Antibody Fv designs against nuclear transport factor 2

The target is nuclear transport factor 2 (nutf2) from Dictyostelium discoideum: MQSVDPQVVGVGKQFVEHYYGIFDSNRAGLTQIYQQQTTLTWEGKFLSGADAIVKHIVELPFQQTNRKINSIDCQQTYQPGIMITVTGTLIIDGEAKNQLKFVQVFNLASNNGSFLLINDFFRLVLD

The starting Fv, with VH and VL each numbered sequentially, is: VH: EVQLVQSGAEVKKPGESLKISCKASGYRFTSYWINWVRQMPGKGLEWMGRIYPGDSDTNYAGKFKDQVTISADKSISTAYLQWSSLKASDTAMYYCARHSYDSSGYFDYWGQGTLVTVSS VL: DIQMTQSPSSLSASVGDRVTITCRASQDIRNYLNWYQQKPGKAPKLLIYDASNLETGVPSRFSGSGSGTDFTFTISSLQPEDIATYYCQQYKNLPYTFGQGTKVEIK

Modelled complex:
Amino acid sequence: MQSVDPQVVGVGKQFVEHYYGIFDSNRAGLTQIYQQQTTLTWEGKFLSGADAIVKHIVELPFQQTNRKINSIDCQQTYQPGIMITVTGTLIIDGEAKNQLKFVQVFNLASNNGSFLLINDFFRLVLD
Amino acid sequence: EVQLVQSGAEVKKPGESLKISCKASGYRFTSYWINWVRQMPGKGLEWMGRIYPGDSDTNYAGKFKDQVTISADKSISTAYLQWSSLKASDTAMYYCARHSYDSSGYFDYWGQGTLVTVSS
Amino acid sequence: DIQMTQSPSSLSASVGDRVTITCRASQDIRNYLNWYQQKPGKAPKLLIYDASNLETGVPSRFSGSGSGTDFTFTISSLQPEDIATYYCQQYKNLPYTFGQGTKVEIK
């Protein structure tokens, strides 16, 4: 039986919890995570660099978000690093009726014993 | 460090109301479901229900639906389990437990339990 | 509701013995099953999640296997500190349900 290295899964899950913790409490704090070399594709819009990415996220038309996470899948990459796929439900402004299914993909690059966010992809999942 | 600290033991009579608490610390309270689990004296574990404090969504096991109310106050990171009219059969240990971050359905942190004794 | 049936309800074994507990679900639950240890007077503690994954800090003598309807929990070499009641719990469907428990004692 094959499985993903538990340490890879642990790091990936910790990153997701940290990222959404900041996003859902104070989106401006994502400057701690996004780097100059990071790219984000948000609903098809390509953004490069921490300043552009954080500006876009802060300006999104919601006051408050929470999310119910469904799945977090992690794999080690050849670069090396960790690819993370997240599915869940985004809850906008505390309203149960304002729920949007989403998928997000994070690519973390290994850098001297730590991990840097390099690529980020966010999509709402429409039926 | 994640902690769930429950209110103290209760001795009650049938027909009385009761609200017991579970105060969470060390993590983002609104991001995890909180579960309530009953253990009758000398018996096994029974899942009663859960709440997602982020939007107050609740689910109840059928036998506990309309018998108890699960609620949360996110301003003080506290979940509650409440009876409007206790029965002797409600005598049990009650645990709160934090759900896994994702949908995996395991409970990684538990409160110390609240013993409720309802004497007729 | 999905019913979880544990076997045996109790057992007594010597230190060093291999202990096996089974859990059967009333319908297919894939690998959506967890195992908990409850020592007397204490809250339950998660040991194994998703049928076979060891929780952080849990000794390697504990293991789990199975999928579908039949699951096995094993203590490879029973230790004195393993005296407890063990519970399986499914999360395939709400309501979450536990097995009735298996009490493990040292003889």

All structures and binding effects here are computational predictions, and none was measured in an experiment.

The first design applies VH R28S/S104E to the starting Fv. VH R28, in CDR-H1, grazes target G21 and S25, while VH S104, in CDR-H3, has no lasting contact. The variant's predicted interaction loses a little strength. VH E104 forms a salt bridge with target K13, and VH S28 no longer reaches the target. The new charge pair may not make up for the missing arginine, though the two effects cannot be separated. The starting Fv remains the working design.

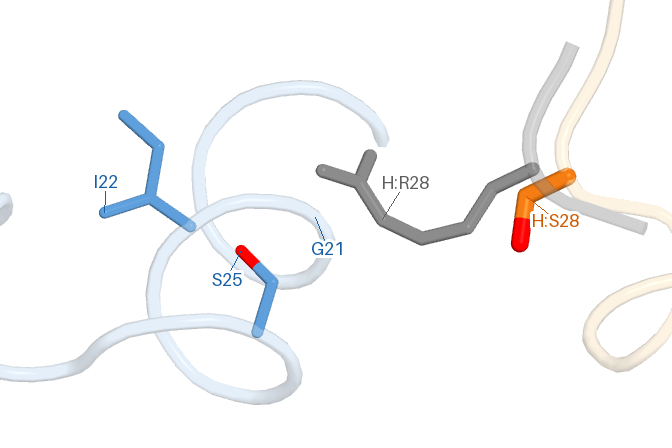
VH R28S beside target G21, I22 and S25, with the old side chain gray, the new one orange and target residues blue. Each close-up shows one of several predicted models, with close polar atoms joined by dashes; the text follows the consensus of the predictions, so the two can differ.

The next design combines VH R28S with VL K92Y/N93D in CDR-L3. Of the old residues, only VH R28 brushes the target, at G21 and S25. Binding is predicted to be impaired, and the substitutions are dropped. None of the new residues holds a contact. Both designs with VH R28S fall short, which suggests that the long arginine is useful, but neither isolates it.

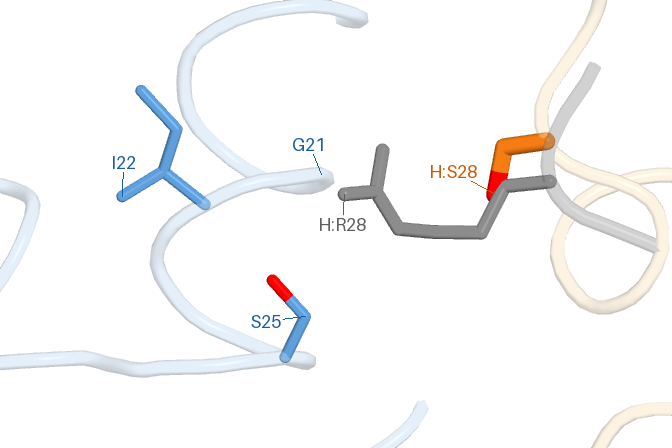
VH R28S with target G21, I22 and S25.

VH S31N/S104W replaces serines in CDR-H1 and CDR-H3 that have no regular partner on the target. The computed binding call is a large loss, and the working design stands. The Fv cannot be placed reliably on the target, so there are no contacts to explain the result or to single out either substitution.

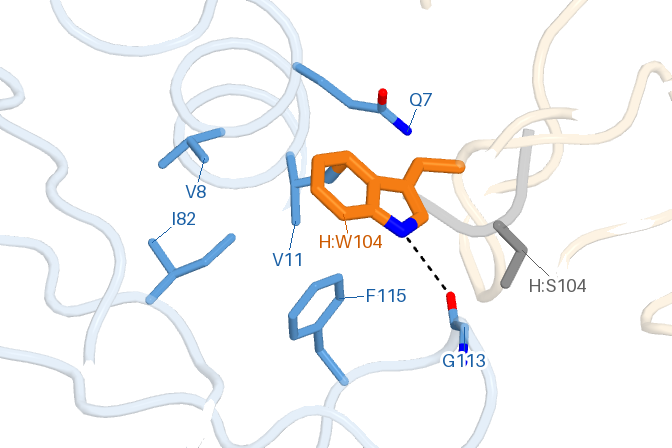
VH S104W near target Q7, V8, V11, I82, G113 and F115, with the earlier binder superposed on this design's pose.

Another design joins VH S31N/S100Y/Y101D/D102E with VL D50W in CDR-L2. Beforehand, VH Y101 in CDR-H3 lies against target E17, I69 and I72, and VH D102 pairs with target K13 and touches I69. The other replaced residues make no stable contact. With these substitutions, the modelled complex seems slightly more tightly bound, and this becomes the working design.

The pose shifts, and the roles in CDR-H3 move back by one residue. VH Y100 now covers target E17, I69 and I72, while VH D101 takes over the salt bridge to target K13. VH E102 makes backbone hydrogen bonds with target I69 and N70, as VH S103 did before. VH N31 hydrogen-bonds to target D24 and N66, and VL W50 finds no partner. The loop thus keeps an aromatic ring on the isoleucines and an acid at the lysine. The added polar bonds may help, but no single substitution can be credited from this design.

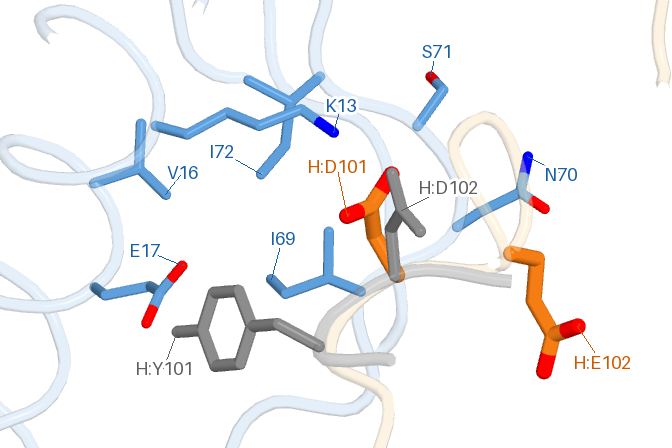
VH Y101D/D102E among target K13, V16, E17, I69, N70, S71 and I72.

VL W50D restores the original aspartate in place of a tryptophan that has no persistent target contact. The expected effect on affinity is detrimental, so VL W50 stays. The aspartate makes no contact either. Elsewhere, VH E102 loses its hold on target N70, while CDR-H1 gains hydrogen bonds. Direct contacts do not explain the tryptophan's value, though its bulk might help position CDR-H3.

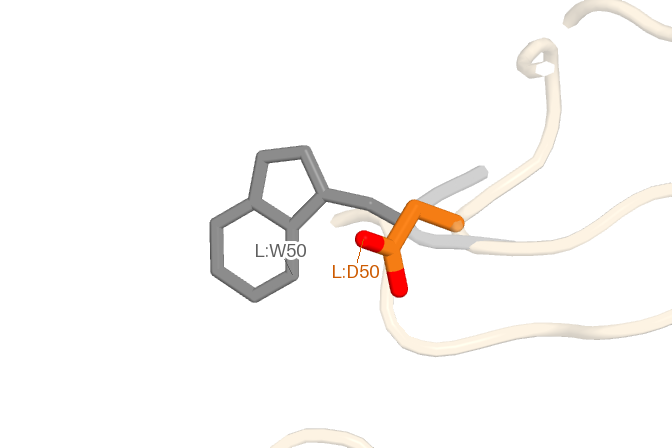
VL W50D, with no target residue near enough to be drawn.

VL N53Y replaces a CDR-L2 asparagine that hydrogen-bonds to target S3. In our computational screen, it is predicted to leave binding about the same, and it is not carried forward. VL Y53 rests against target Q2, P6 and V9, and the VH loops add hydrogen bonds to the target backbone. The wider packing may simply offset the lost polar bond.

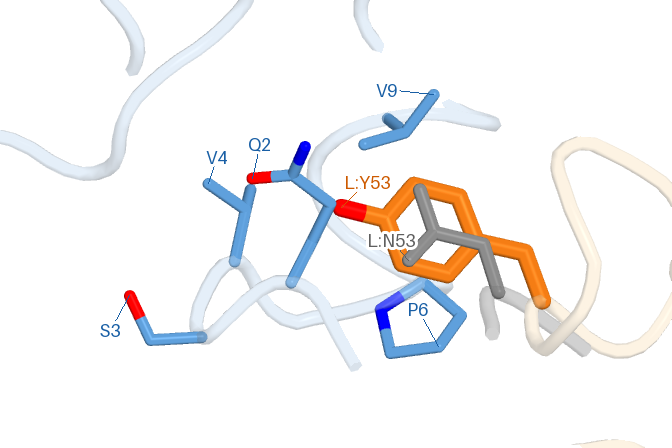
VL N53Y beside target Q2, S3, V4, P6 and V9.

VH E102D is then combined with VL W50D/N53Y. In the working design, VH E102 bonds to the backbone of target I69 and N70, VL N53 bonds to target S3, and VL W50 has no fixed partner. The predicted interaction is slightly weaker than that of the working design, which is retained. VH D102 keeps only the bond to target I69. VL D50 skims target K13, and VL Y53 spreads over target S3, V4, P6 and V9, bonding to the V4 backbone. These VL contacts may partly compensate for losing the tryptophan and the hold on target N70.

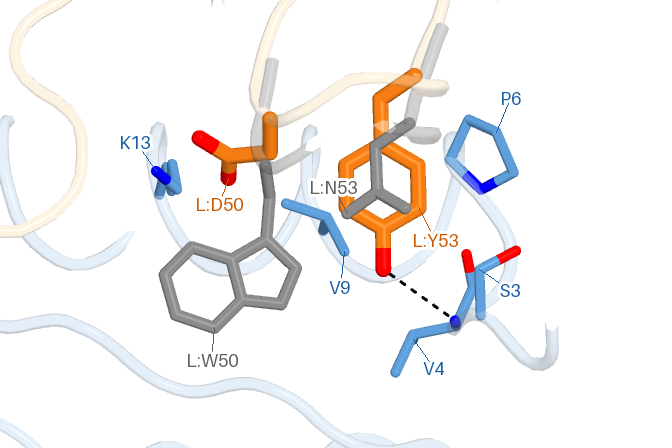
VL W50D/N53Y with target S3, V4, P6, V9 and K13.

The binder is next changed by VH S104W alone, at a serine that only grazes target K13. What follows is a predicted enhancement of binding, and the variant becomes the working design. VH W104 lies against target V9 and hydrogen-bonds to the backbone of I72, while VH Y100 and Y106 close in on target K13. An indole offers both a broad nonpolar face and a hydrogen-bond donor, which probably suits this spot. The same substitution fared very poorly alongside VH S31N in the starting Fv, so its benefit appears to depend on the surrounding loops and the shifted pose.

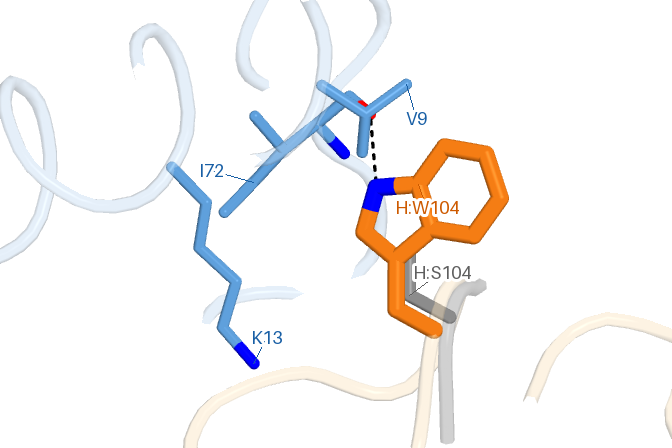
VH S104W with target V9, K13 and I72.

The following design makes VH N31S/E102D and VL W50D. VH N31 hydrogen-bonds to target N66, VH E102 holds the backbone of target I69 and N70, and VL W50 stays off the target. The computed binding call is essentially no change, and the working design is kept. The pose moves, leaving VH S31 only faintly touching target D24 and N66 and VH D102 without a partner. VL D50, however, forms a salt bridge with target K13, which may balance those losses.

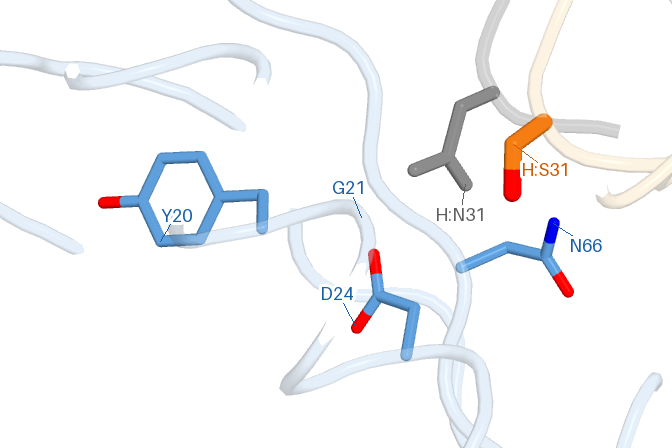
VH N31S beside target Y20, G21, D24 and N66.

VH N31S/E102D is also paired with VL W50Y, again replacing the residues that bond to target N66, I69 and N70, along with the noncontacting tryptophan. The modelled complex seems more loosely bound, and the set is dropped. VH S31 just reaches target N66 and R67. VH D102 still bonds to target I69 and touches N70, but lacks the backbone bond to the latter. VL Y50 makes no contact and cannot form a salt bridge, so the weakened VH contacts plausibly go uncompensated.

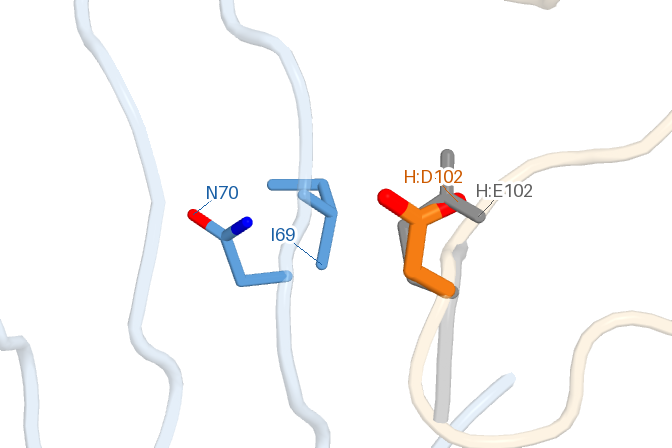
VH E102D with target I69 and N70.

VH N31H/E102D with VL W50D alters the same positions, where the old VH residues bond to target N66, I69 and N70. The expected effect on affinity is strongly detrimental, and the working design is unchanged. No trustworthy pose emerges. This variant differs from the roughly neutral one with VH N31S/E102D and VL W50D only at VH 31, which implicates the histidine in this background. Its ring may fit poorly near target N66, but no contacts are available to confirm that.

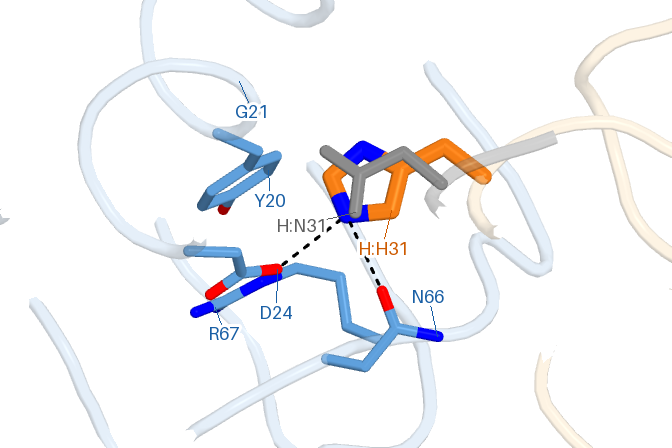
VH N31H near target Y20, G21, D24, N66 and R67.

VL E55Q neutralizes a CDR-L2 glutamate that does not engage the target. In our screen, it is predicted to strengthen binding slightly, and it joins the working design. VL Q55 does not engage the target either, so the contacts leave the gain unexplained. An indirect effect of removing the charge is possible.

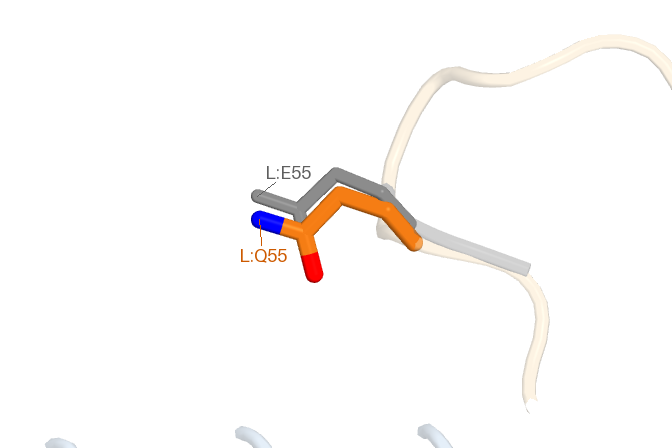
VL E55Q, with no target residue within drawing distance.

VH E102Q comes next, together with VL W50Y/N53Y. VH E102 bonds to the backbone of target I69 and N70, VL N53 now touches target P6, and VL W50 has no direct partner. The predicted interaction loses a little strength, and the substitutions are not kept. VH Q102 preserves the glutamate's contacts, as is reasonable for bonds made by the main chain. VL Y53 covers target V4, P6 and V9 and bonds to the V4 backbone, while VL Y50 makes no contact. Losing the tryptophan is a plausible cause, though it is not isolated here.

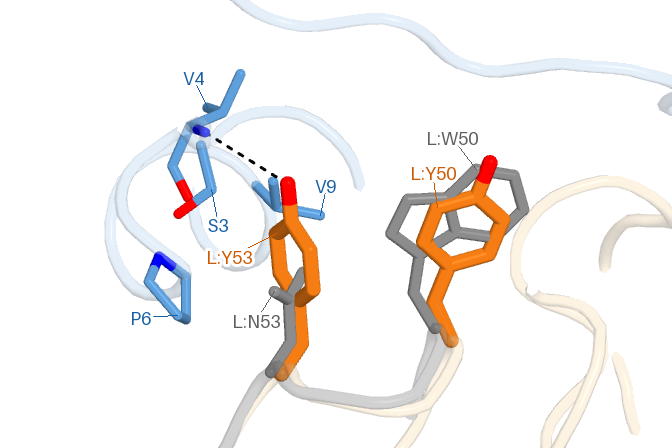
VL W50Y/N53Y beside target S3, V4, P6 and V9.

VH N31L puts a nonpolar side chain of similar size in place of the asparagine that hydrogen-bonds to target N66. Impaired binding is predicted, so VH N31 stays. The leucine sits against target D24 and N66 without the hydrogen bond, and VH R28, W33 and Y52 lose their packing against target D24, K68 and I91, respectively. This polar patch seems to favor a compact amide, which would also fit the faint contacts of serine and the poor showing of histidine.

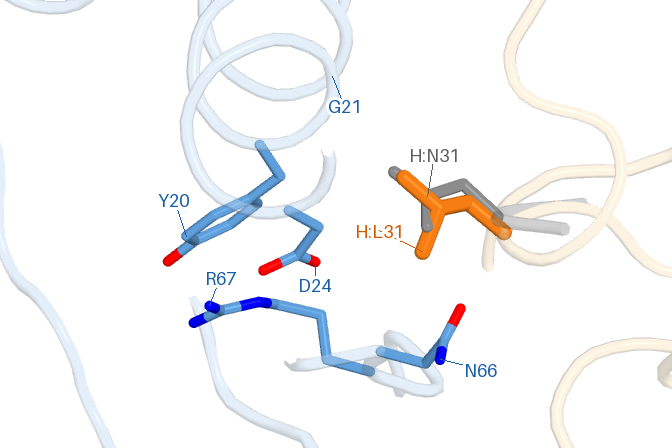
VH N31L with target Y20, G21, D24, N66 and R67.

VH T30S/D101I changes a CDR-H1 threonine that hydrogen-bonds to target N66 and the CDR-H3 aspartate that pairs with target K13 and touches I69 and I72. The computed binding call is a large loss, and the working design stands. The variant has no dependable pose from which to read contacts. Removing the salt bridge seems the likelier cause, since serine keeps the threonine's hydroxyl, but neither substitution is tested alone.

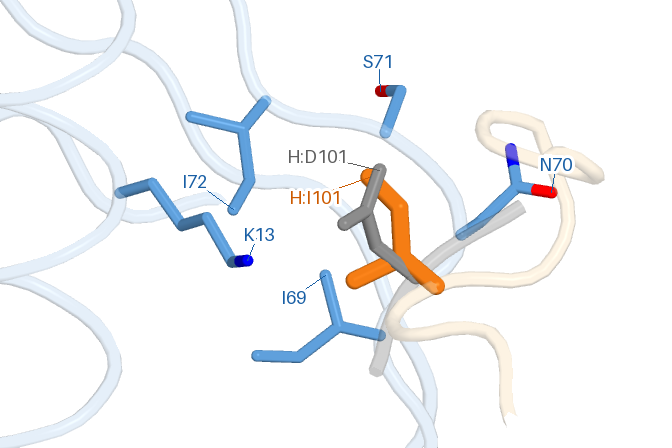
VH D101I near target K13, I69, N70, S71 and I72.

The best design overall carries VH S31N/S100Y/Y101D/D102E/S104W and VL D50W/E55Q. It has a confidently modelled interface and is predicted to bind far better than the starting Fv.

Its sequence is: VH: EVQLVQSGAEVKKPGESLKISCKASGYRFTNYWINWVRQMPGKGLEWMGRIYPGDSDTNYAGKFKDQVTISADKSISTAYLQWSSLKASDTAMYYCARHYDESWGYFDYWGQGTLVTVSS VL: DIQMTQSPSSLSASVGDRVTITCRASQDIRNYLNWYQQKPGKAPKLLIYWASNLQTGVPSRFSGSGSGTDFTFTISSLQPEDIATYYCQQYKNLPYTFGQGTKVEIK

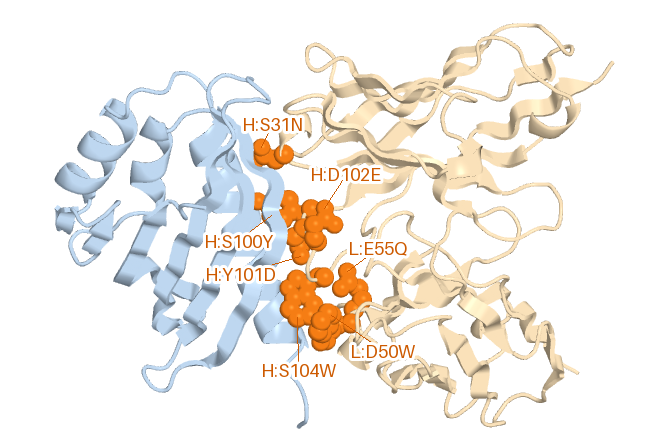
The whole final complex, with the target pale blue, the binder pale orange and side chains that differ from the start as orange spheres.

The predictions favor a binder whose CDR-H3 spans the target helix bearing V9, K13 and E17 and the strand from I69 to I72. That means an aromatic ring at VH 100 against target V16, I69 and I72, and an acid at VH 101 for target K13. VH 102 and 103 bond to the strand through their backbone, and glutamate or glutamine at VH 102 keeps those bonds more fully than aspartate does in the combinations tried. Once the loop sits this way, tryptophan is favored at VH 104, where it reaches target V9 and I72.

Around this core, the models favor small hydrogen-bonding side chains, VH T30 and N31, at target N66, and probably the long VH R28 over target G21, D24 and S25. VH W33, Y52, D55 and D57 surround target K68 with rings and acids, and VH Y32 bonds to target E17, though none of these is varied. In VL, W50 and, more weakly, Q55 are favored without direct contact, while extra packing from Y53 brings no predicted gain. The predictions argue against leucine or histidine at VH 31, against giving up VL W50 without a compensating contact and, less certainly, against a nonpolar replacement for the acid at VH 101.